Side-chain swaps in a nanobody against a Denitrovibrio PAS domain protein

The target is a PAS domain-containing protein from Denitrovibrio, possibly just one domain of it.

Target sequence: MDDVCGAMVQMDLDGRIISWNQSAENILGFKEEEVLGINGVQNIFVNNVGDEDMLDVAKTGEVYYSFESYVRNSNGEMQPVALVTSPISDEEGTVTGVTILISNILLI

Starting nanobody: QVQLQESGGGLVQAGGSLRLSCAASGSITRFDLMGWYRQAPGKEREFVATILNEEIIFYADSVKGRFTISRDNAKNTVYLQMNSLKPEDTAVYYCAVLRRGIVNSVESVNYWGQGTQVTVSS

The predicted pose of the binder on its target:
Amino acid sequence: MDDVCGAMVQMDLDGRIISWNQSAENILGFKEEEVLGINGVQNIFVNNVGDEDMLDVAKTGEVYYSFESYVRNSNGEMQPVALVTSPISDEEGTVTGVTILISNILLI
Amino acid sequence: QVQLQESGGGLVQAGGSLRLSCAASGSITRFDLMGWYRQAPGKEREFVATILNEEIIFYADSVKGRFTISRDNAKNTVYLQMNSLKPEDTAVYYCAVLRRGIVNSVESVNYWGQGTQVTVSS
């Protein structure tokens, strides 16, 4: 039961992917070289009904948790996940990006 | 349906320590954030701390360094170790479960406990 965390994605405030670790590749199927520089909000973390924009929440310095989020995987399928969205801040406290921790919640 | 039962509250002198416990039952999972909020007399309920696991823990600035939250998933129990207590920490402490929303938001909480009184005398 080690599927709670490990997948980590970082994006800048424009939604461009700047980091994609091995666990994210294993869970979602994209290799880092396929997604670096691509807009993650438009392509992977697609609009979820009822959710606030994850970048807008991060810009306020707040952390957002969602148990019932969906992300697009490399097969084009909407995959259910748990997400923690945390702001990345510089030394002055200004938000410069977002870290997203992703956990797969497929259980059989 | 989640049920939350707090314990461990009481009266303590300033500088003292207390440990709160909250046992959860019902449809709780390891993907539910568990945490503590508090309400002092005449004030609105405010965030104290929340935990998903050992790597994902959040504290209010006013309690950082003094309070430690921990969680035992086998028992579905969350703990709050409160050290260096001040009279300003006097409040009813509520256990809470959150499944979606801004982590430190009262409005995002899905389930509340009944509360346990903590009173810190000078």

The site centers on the target stretch from E62 to S69, mostly strand, which includes the aromatic Y65 and F67. It also takes in the acidic loop residues D51 and E52 and the nonpolar A82, V84 and I105. Numbering runs sequentially along each chain, without an antibody scheme.

All structures and binding outcomes here are computed rather than measured. Each trial makes one or two swaps in the best nanobody so far, called the parent.

What does L33R do in CDR1, where the binder's leucine rests against target Y65?

Result: The variant ranks far worse, and no reliable complex is predicted. A long, charged side chain probably fits poorly where leucine covered the aromatic ring.

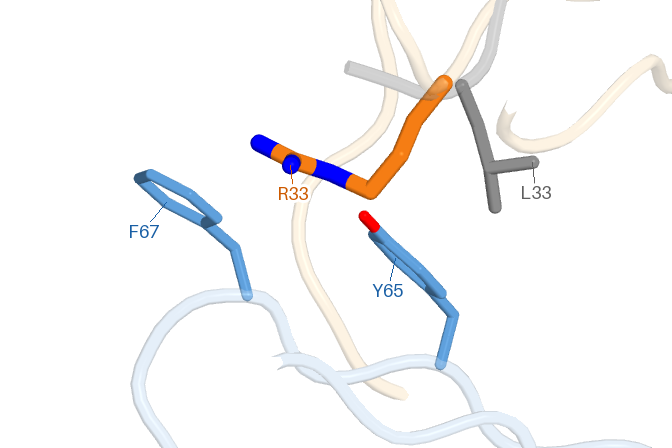
L33R laid onto the parent's pose near target Y65 and F67, with the old side chain gray, the new one orange and target residues blue. Only one of the repeated predictions is pictured each time, with dashes for its possible hydrogen bonds; the text goes by what most predictions agree on, which may be fewer bonds.

How do R30L and I102L fare together? Binder R30 has no consistent partner, while I102 in CDR3 lies against target E62.

Result: The calculation strongly disfavors the pair and cannot place the nanobody with confidence. Without a dependable structure, neither swap can be singled out.

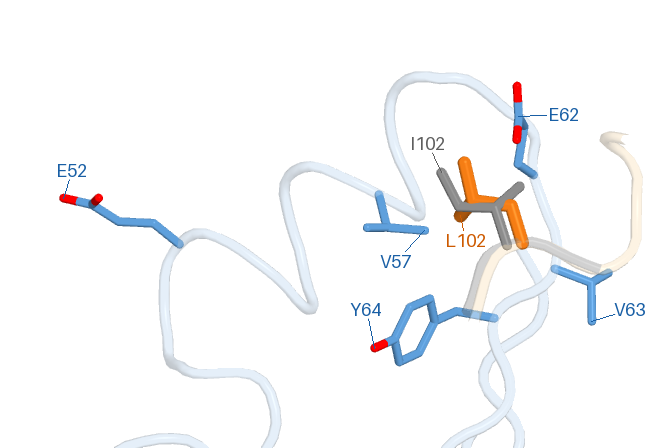
I102L with target E52, V57, E62, V63 and Y64.

What about F31M with G101N? Binder F31 contacts target F67 and I105, and its backbone hydrogen-bonds to Y65. Binder G101 pairs with target Y65 backbone to backbone.

Result: This design comes out far behind in the prediction, with its binding position uncertain. Losing the aromatic ring, crowding the glycine's space, or both could be responsible.

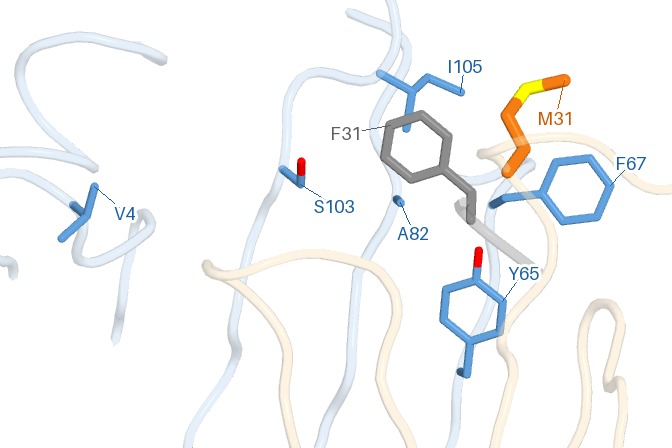
F31M among target Y65, F67, A82, S103 and I105.

What happens with R30Y, at a CDR1 arginine that makes no lasting contact with the target?

Result: The swap is predicted to be tolerated, ranking about level, and the parent is kept. Tyrosine finds no regular partner either, which suggests that this position contributes little to the interface.

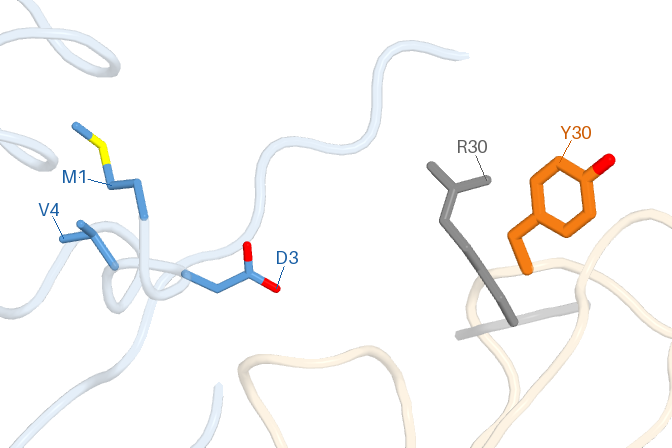
R30Y with target M1, D3 and V4.

How does I102R change things, given that the binder's isoleucine sits against the acidic target E62?

Result: Predicted affinity increases, and I102R joins the parent. The arginine forms salt bridges with target E52 and E62 and lies along V57 and Y64. It likely suits this mixed patch because its hydrocarbon stem covers nonpolar surface while its positive tip meets the carboxylates.

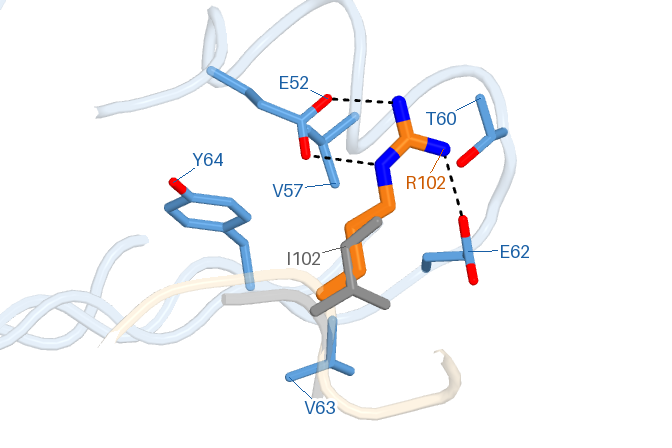
I102R among target E52, V57, E62 and Y64.

What follows from F31Y with R102T? Binder F31 leans on target F67 and I105, and R102 bridges target E52 and E62.

Result: The combination is predicted to be very damaging. Y31 keeps the old contacts and adds a hydrogen bond to the backbone of target L106. T102 hydrogen-bonds to target E62 but no longer reaches E52, V57 or Y64. Elsewhere, binder V103 gains contact with target Y65, and binder E55 leaves target C5. The lost salt bridges are a plausible cause, though the swaps are not tested separately.

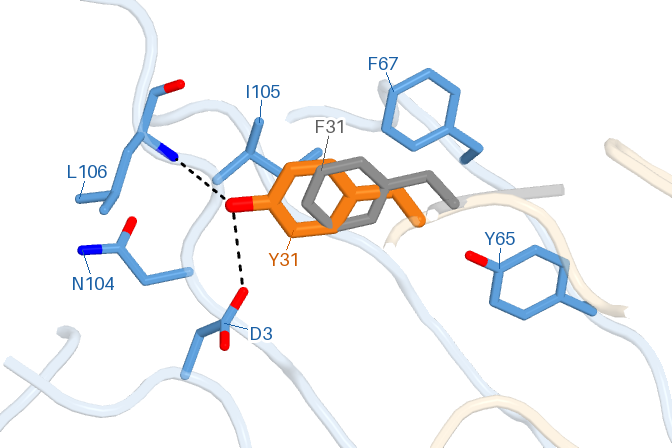
F31Y with target Y65, F67, I105 and L106.

Where do L33P and G101V leave the design? Both old residues meet target Y65, L33 through its side chain and G101 through its backbone.

Result: It ranks far below the parent, with no trustworthy binding arrangement. Proline restricts the backbone and valine adds branched bulk, so either could disturb the fit around target Y65.

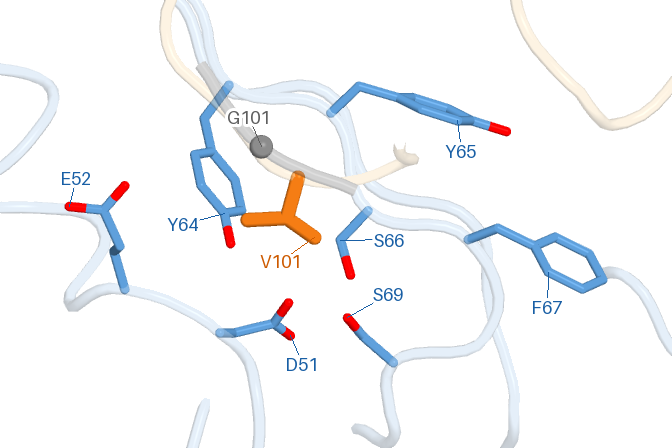
G101V laid onto the parent's pose near target D51, Y64, Y65 and S66.

What is the effect of R99L with R100I in CDR3? Binder R99 pairs its backbone with that of target F67. Binder R100 forms a salt bridge with target D51 and hydrogen-bonds to S66 and the F67 backbone.

Result: The pair is heavily disfavored by the calculation, which settles on no clear complex. Isoleucine cannot reproduce the polar bonds of R100, a likely cost, although R99L may also contribute.

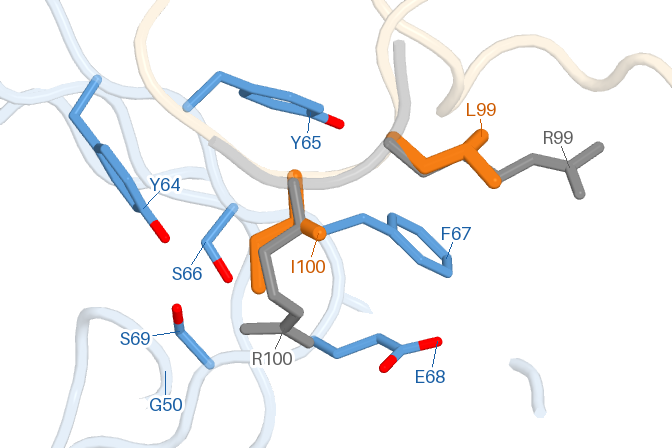
R99L and R100I with target G50 and the stretch from Y64 to S69.

How do L98P and G101A compare with the parent, whose L98 touches target Y65 and whose G101 bonds to that residue's backbone?

Result: They fall far behind in the prediction, and the nanobody's placement becomes unreliable. Proline may reshape CDR3, and even alanine's methyl group may be too much at position 101.

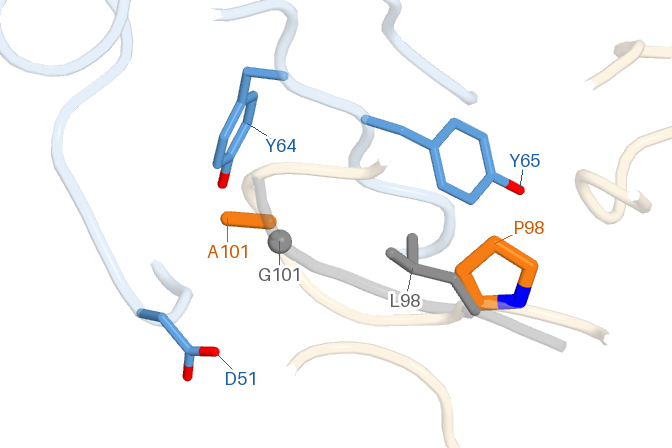
L98P and G101A near target D51, Y64 and Y65.

What comes of F31I with F58Y? The ring of binder F31 meets target F67 and I105, while F58 in CDR2 covers target V63 and V84.

Result: The variant ranks worse. I31 trades target I105 for L106, Y58 trades target V84 for S86, and binder R30 gains a hydrogen bond to the backbone of target I108. The new contacts may not make up for the nonpolar packing they replace.

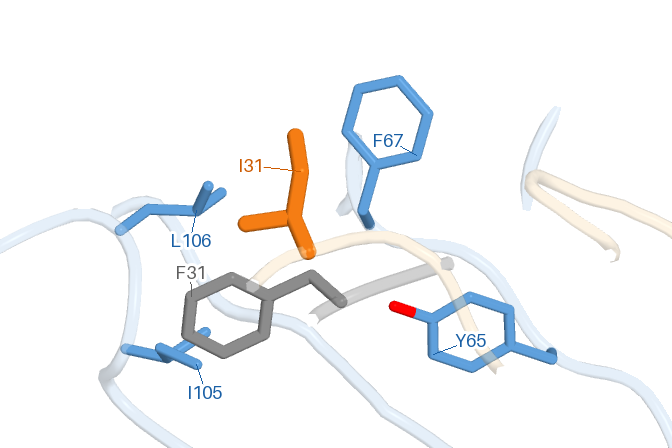
F31I with target Y65, F67, I105 and L106.

What about F31W with L98M, where binder F31 lies against target F67 and I105, and binder L98 against target Y65?

Result: The calculation favors the pair, and both swaps are carried forward. W31 keeps the phenylalanine's contacts and extends to target A82 and S103, whereas M98 only grazes target Y65. The broader ring covering more surface is the likelier explanation, but no variant isolates it.

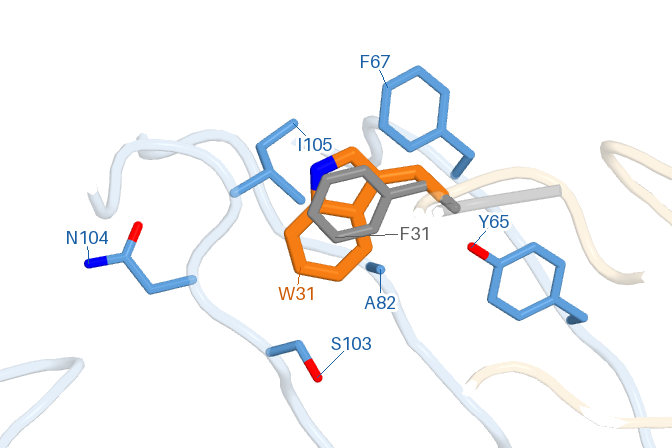
F31W among target Y65, F67, A82, S103 and I105.

How does the design respond to I56N with N104S? Binder I56 contacts target V84, and binder N104 has no stable partner.

Result: It comes out ahead in the prediction and becomes the parent. S104 hydrogen-bonds to target E62. N56 only brushes target V84 and L101, and binder F58 also loses contact with V84. The added bond may outweigh the reduced packing, though each swap's share is unknown.

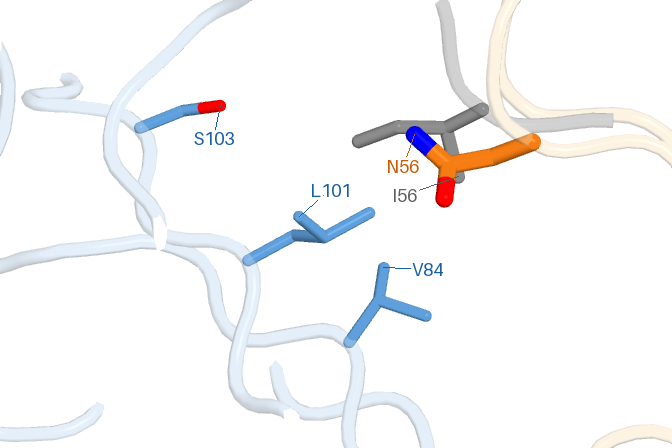
I56N near target V84, L101 and S103.

What do W31M and R100T do together? Binder W31 spans target F67, A82, S103 and I105, while R100 bonds to target D51, S66 and F67.

Result: Predicted affinity decreases sharply. M31 keeps the backbone bond to target Y65 but packs only against F67. T100 touches target Y64 and S66 without the arginine's salt bridge or hydrogen bonds. Binder F58 regains target V84, apparently too little to offset the losses at the swapped positions.

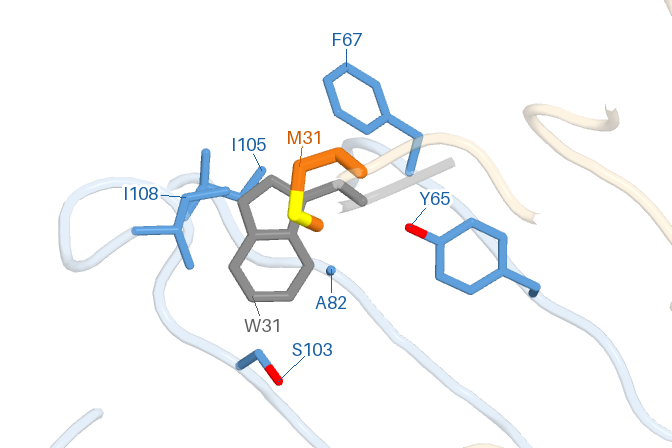
W31M with target Y65, F67, A82, S103 and I105.

What does G101K do alone, at the binder glycine that pairs with the backbone of target Y65?

Result: The swap is predicted to be severely damaging, leaving no credible bound structure. Acidic target D51 is nearby, yet lysine brings no evident benefit. The close backbone pairing probably leaves no room for a side chain, or needs a conformation that glycine adopts most easily.

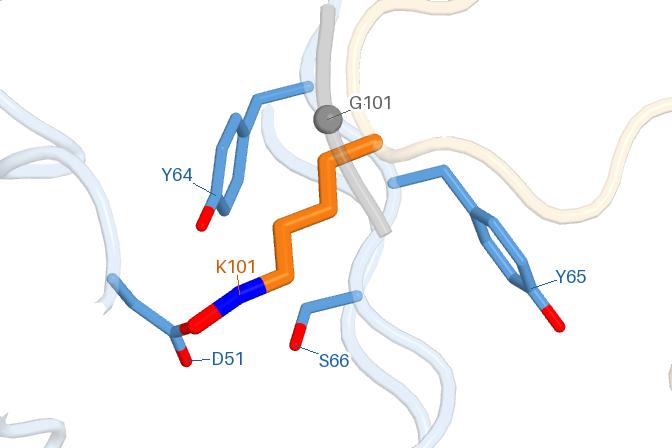
G101K near target D51, Y64, Y65 and S66.

How does R102Q fare, replacing the binder arginine that contacts target E52, V57, E62 and Y64?

Result: Glutamine ranks worse. It still touches target V57 and E62, but loses E52 and Y64 and forms no salt bridges. A polar side chain seems insufficient here without arginine's charge and reach.

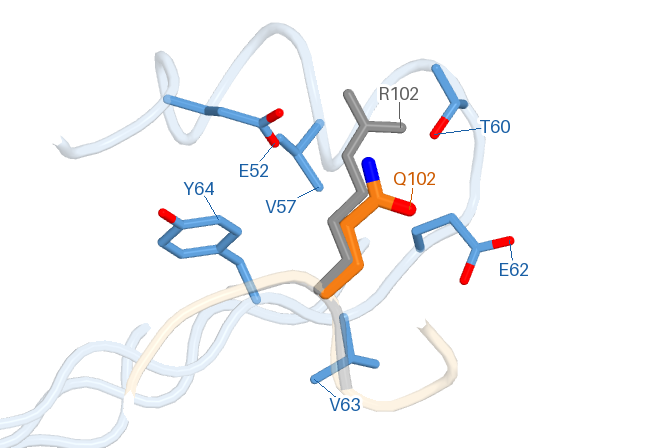
R102Q among target E52, V57, E62 and Y64.

What happens when R30Y accompanies L33F? In this parent, binder R30 just skims target L107, and L33 rests on target Y65.

Result: The pair is disfavored by the calculation. Y30 has no settled contact, F33 touches both Y65 and V84 of the target, and binder F58 also regains V84. These contacts do not explain the decline. Since R30Y was neutral in an earlier parent, L33F is the likelier cause.

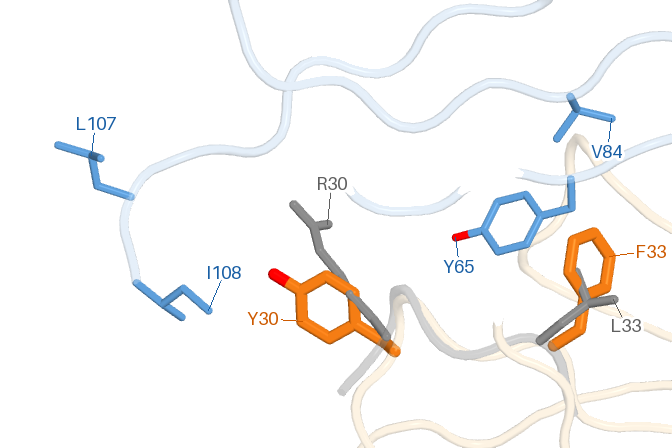
R30Y and L33F with target Y65, V84, L107 and I108.

What comes of F58L with G101Y? Binder F58 lies against target V63, and binder G101 shares a backbone hydrogen bond with target Y65.

Result: The variant comes out far behind in the prediction, with no dependable position on the target. A bulky tyrosine probably disrupts the backbone pairing, in keeping with the other replacements of this glycine, but a cost from F58L cannot be excluded.

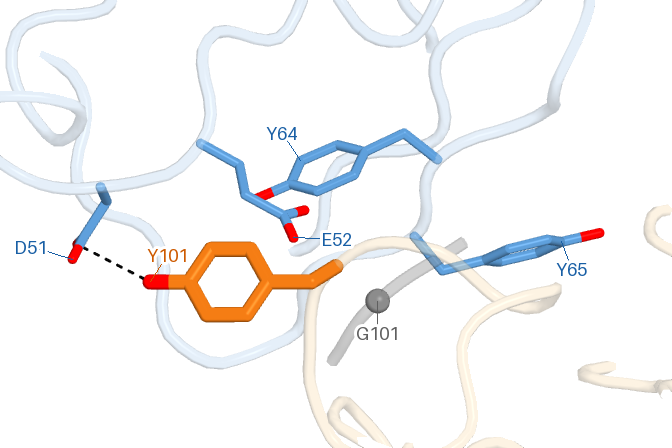
G101Y near target D51, E52, Y64 and Y65.

The best design overall carries F31W, I56N, L98M, I102R and N104S. It ranks far better than the starting nanobody, and its interface is predicted with confidence.

Final nanobody: QVQLQESGGGLVQAGGSLRLSCAASGSITRWDLMGWYRQAPGKEREFVATILNEENIFYADSVKGRFTISRDNAKNTVYLQMNSLKPEDTAVYYCAVMRRGRVSSVESVNYWGQGTQVTVSS

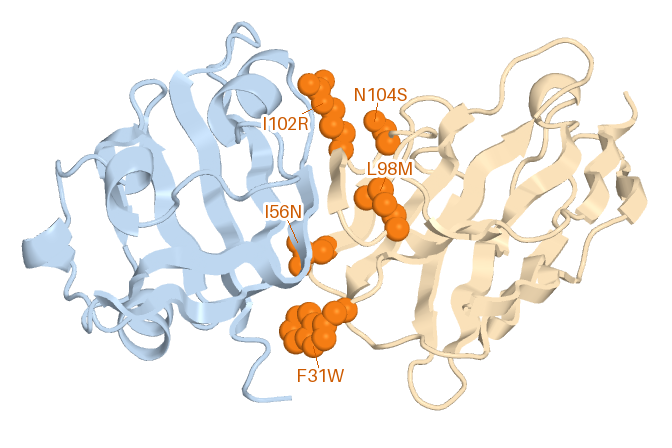
The whole final complex, with the target pale blue, the binder pale orange and the side chains that differ from the start as orange spheres.

What, then, does this target want from a binder? The predictions favor a CDR3 that runs along the target's backbone, with binder R99, G101 and V103 hydrogen-bonded to target F67, Y65 and V63, respectively. Around that pairing they favor long, positive side chains: R100 facing target D51, and R102 facing target E52 and E62. The case for R102 is the firmest, because single swaps support it. A small hydrogen-bonding residue at binder position 104 may add to the hold on target E62.

On the nonpolar side, the predictions favor a broad aromatic ring at binder position 31, with tryptophan in the best design, reaching across target F67, A82 and I105. Binder L33 and the untested L52 cover target Y65, and binder F58 covers target V63. Close packing from binder positions 56 and 98 appears less important, as does the side chain at 30.

The calculations argue against replacing binder G101: every variant lacking it ranks far worse, although only lysine is tried alone. They also disfavor arginine at binder position 33, shorter neutral residues at 102, and the combinations that remove R100 or put proline at 33 or 98.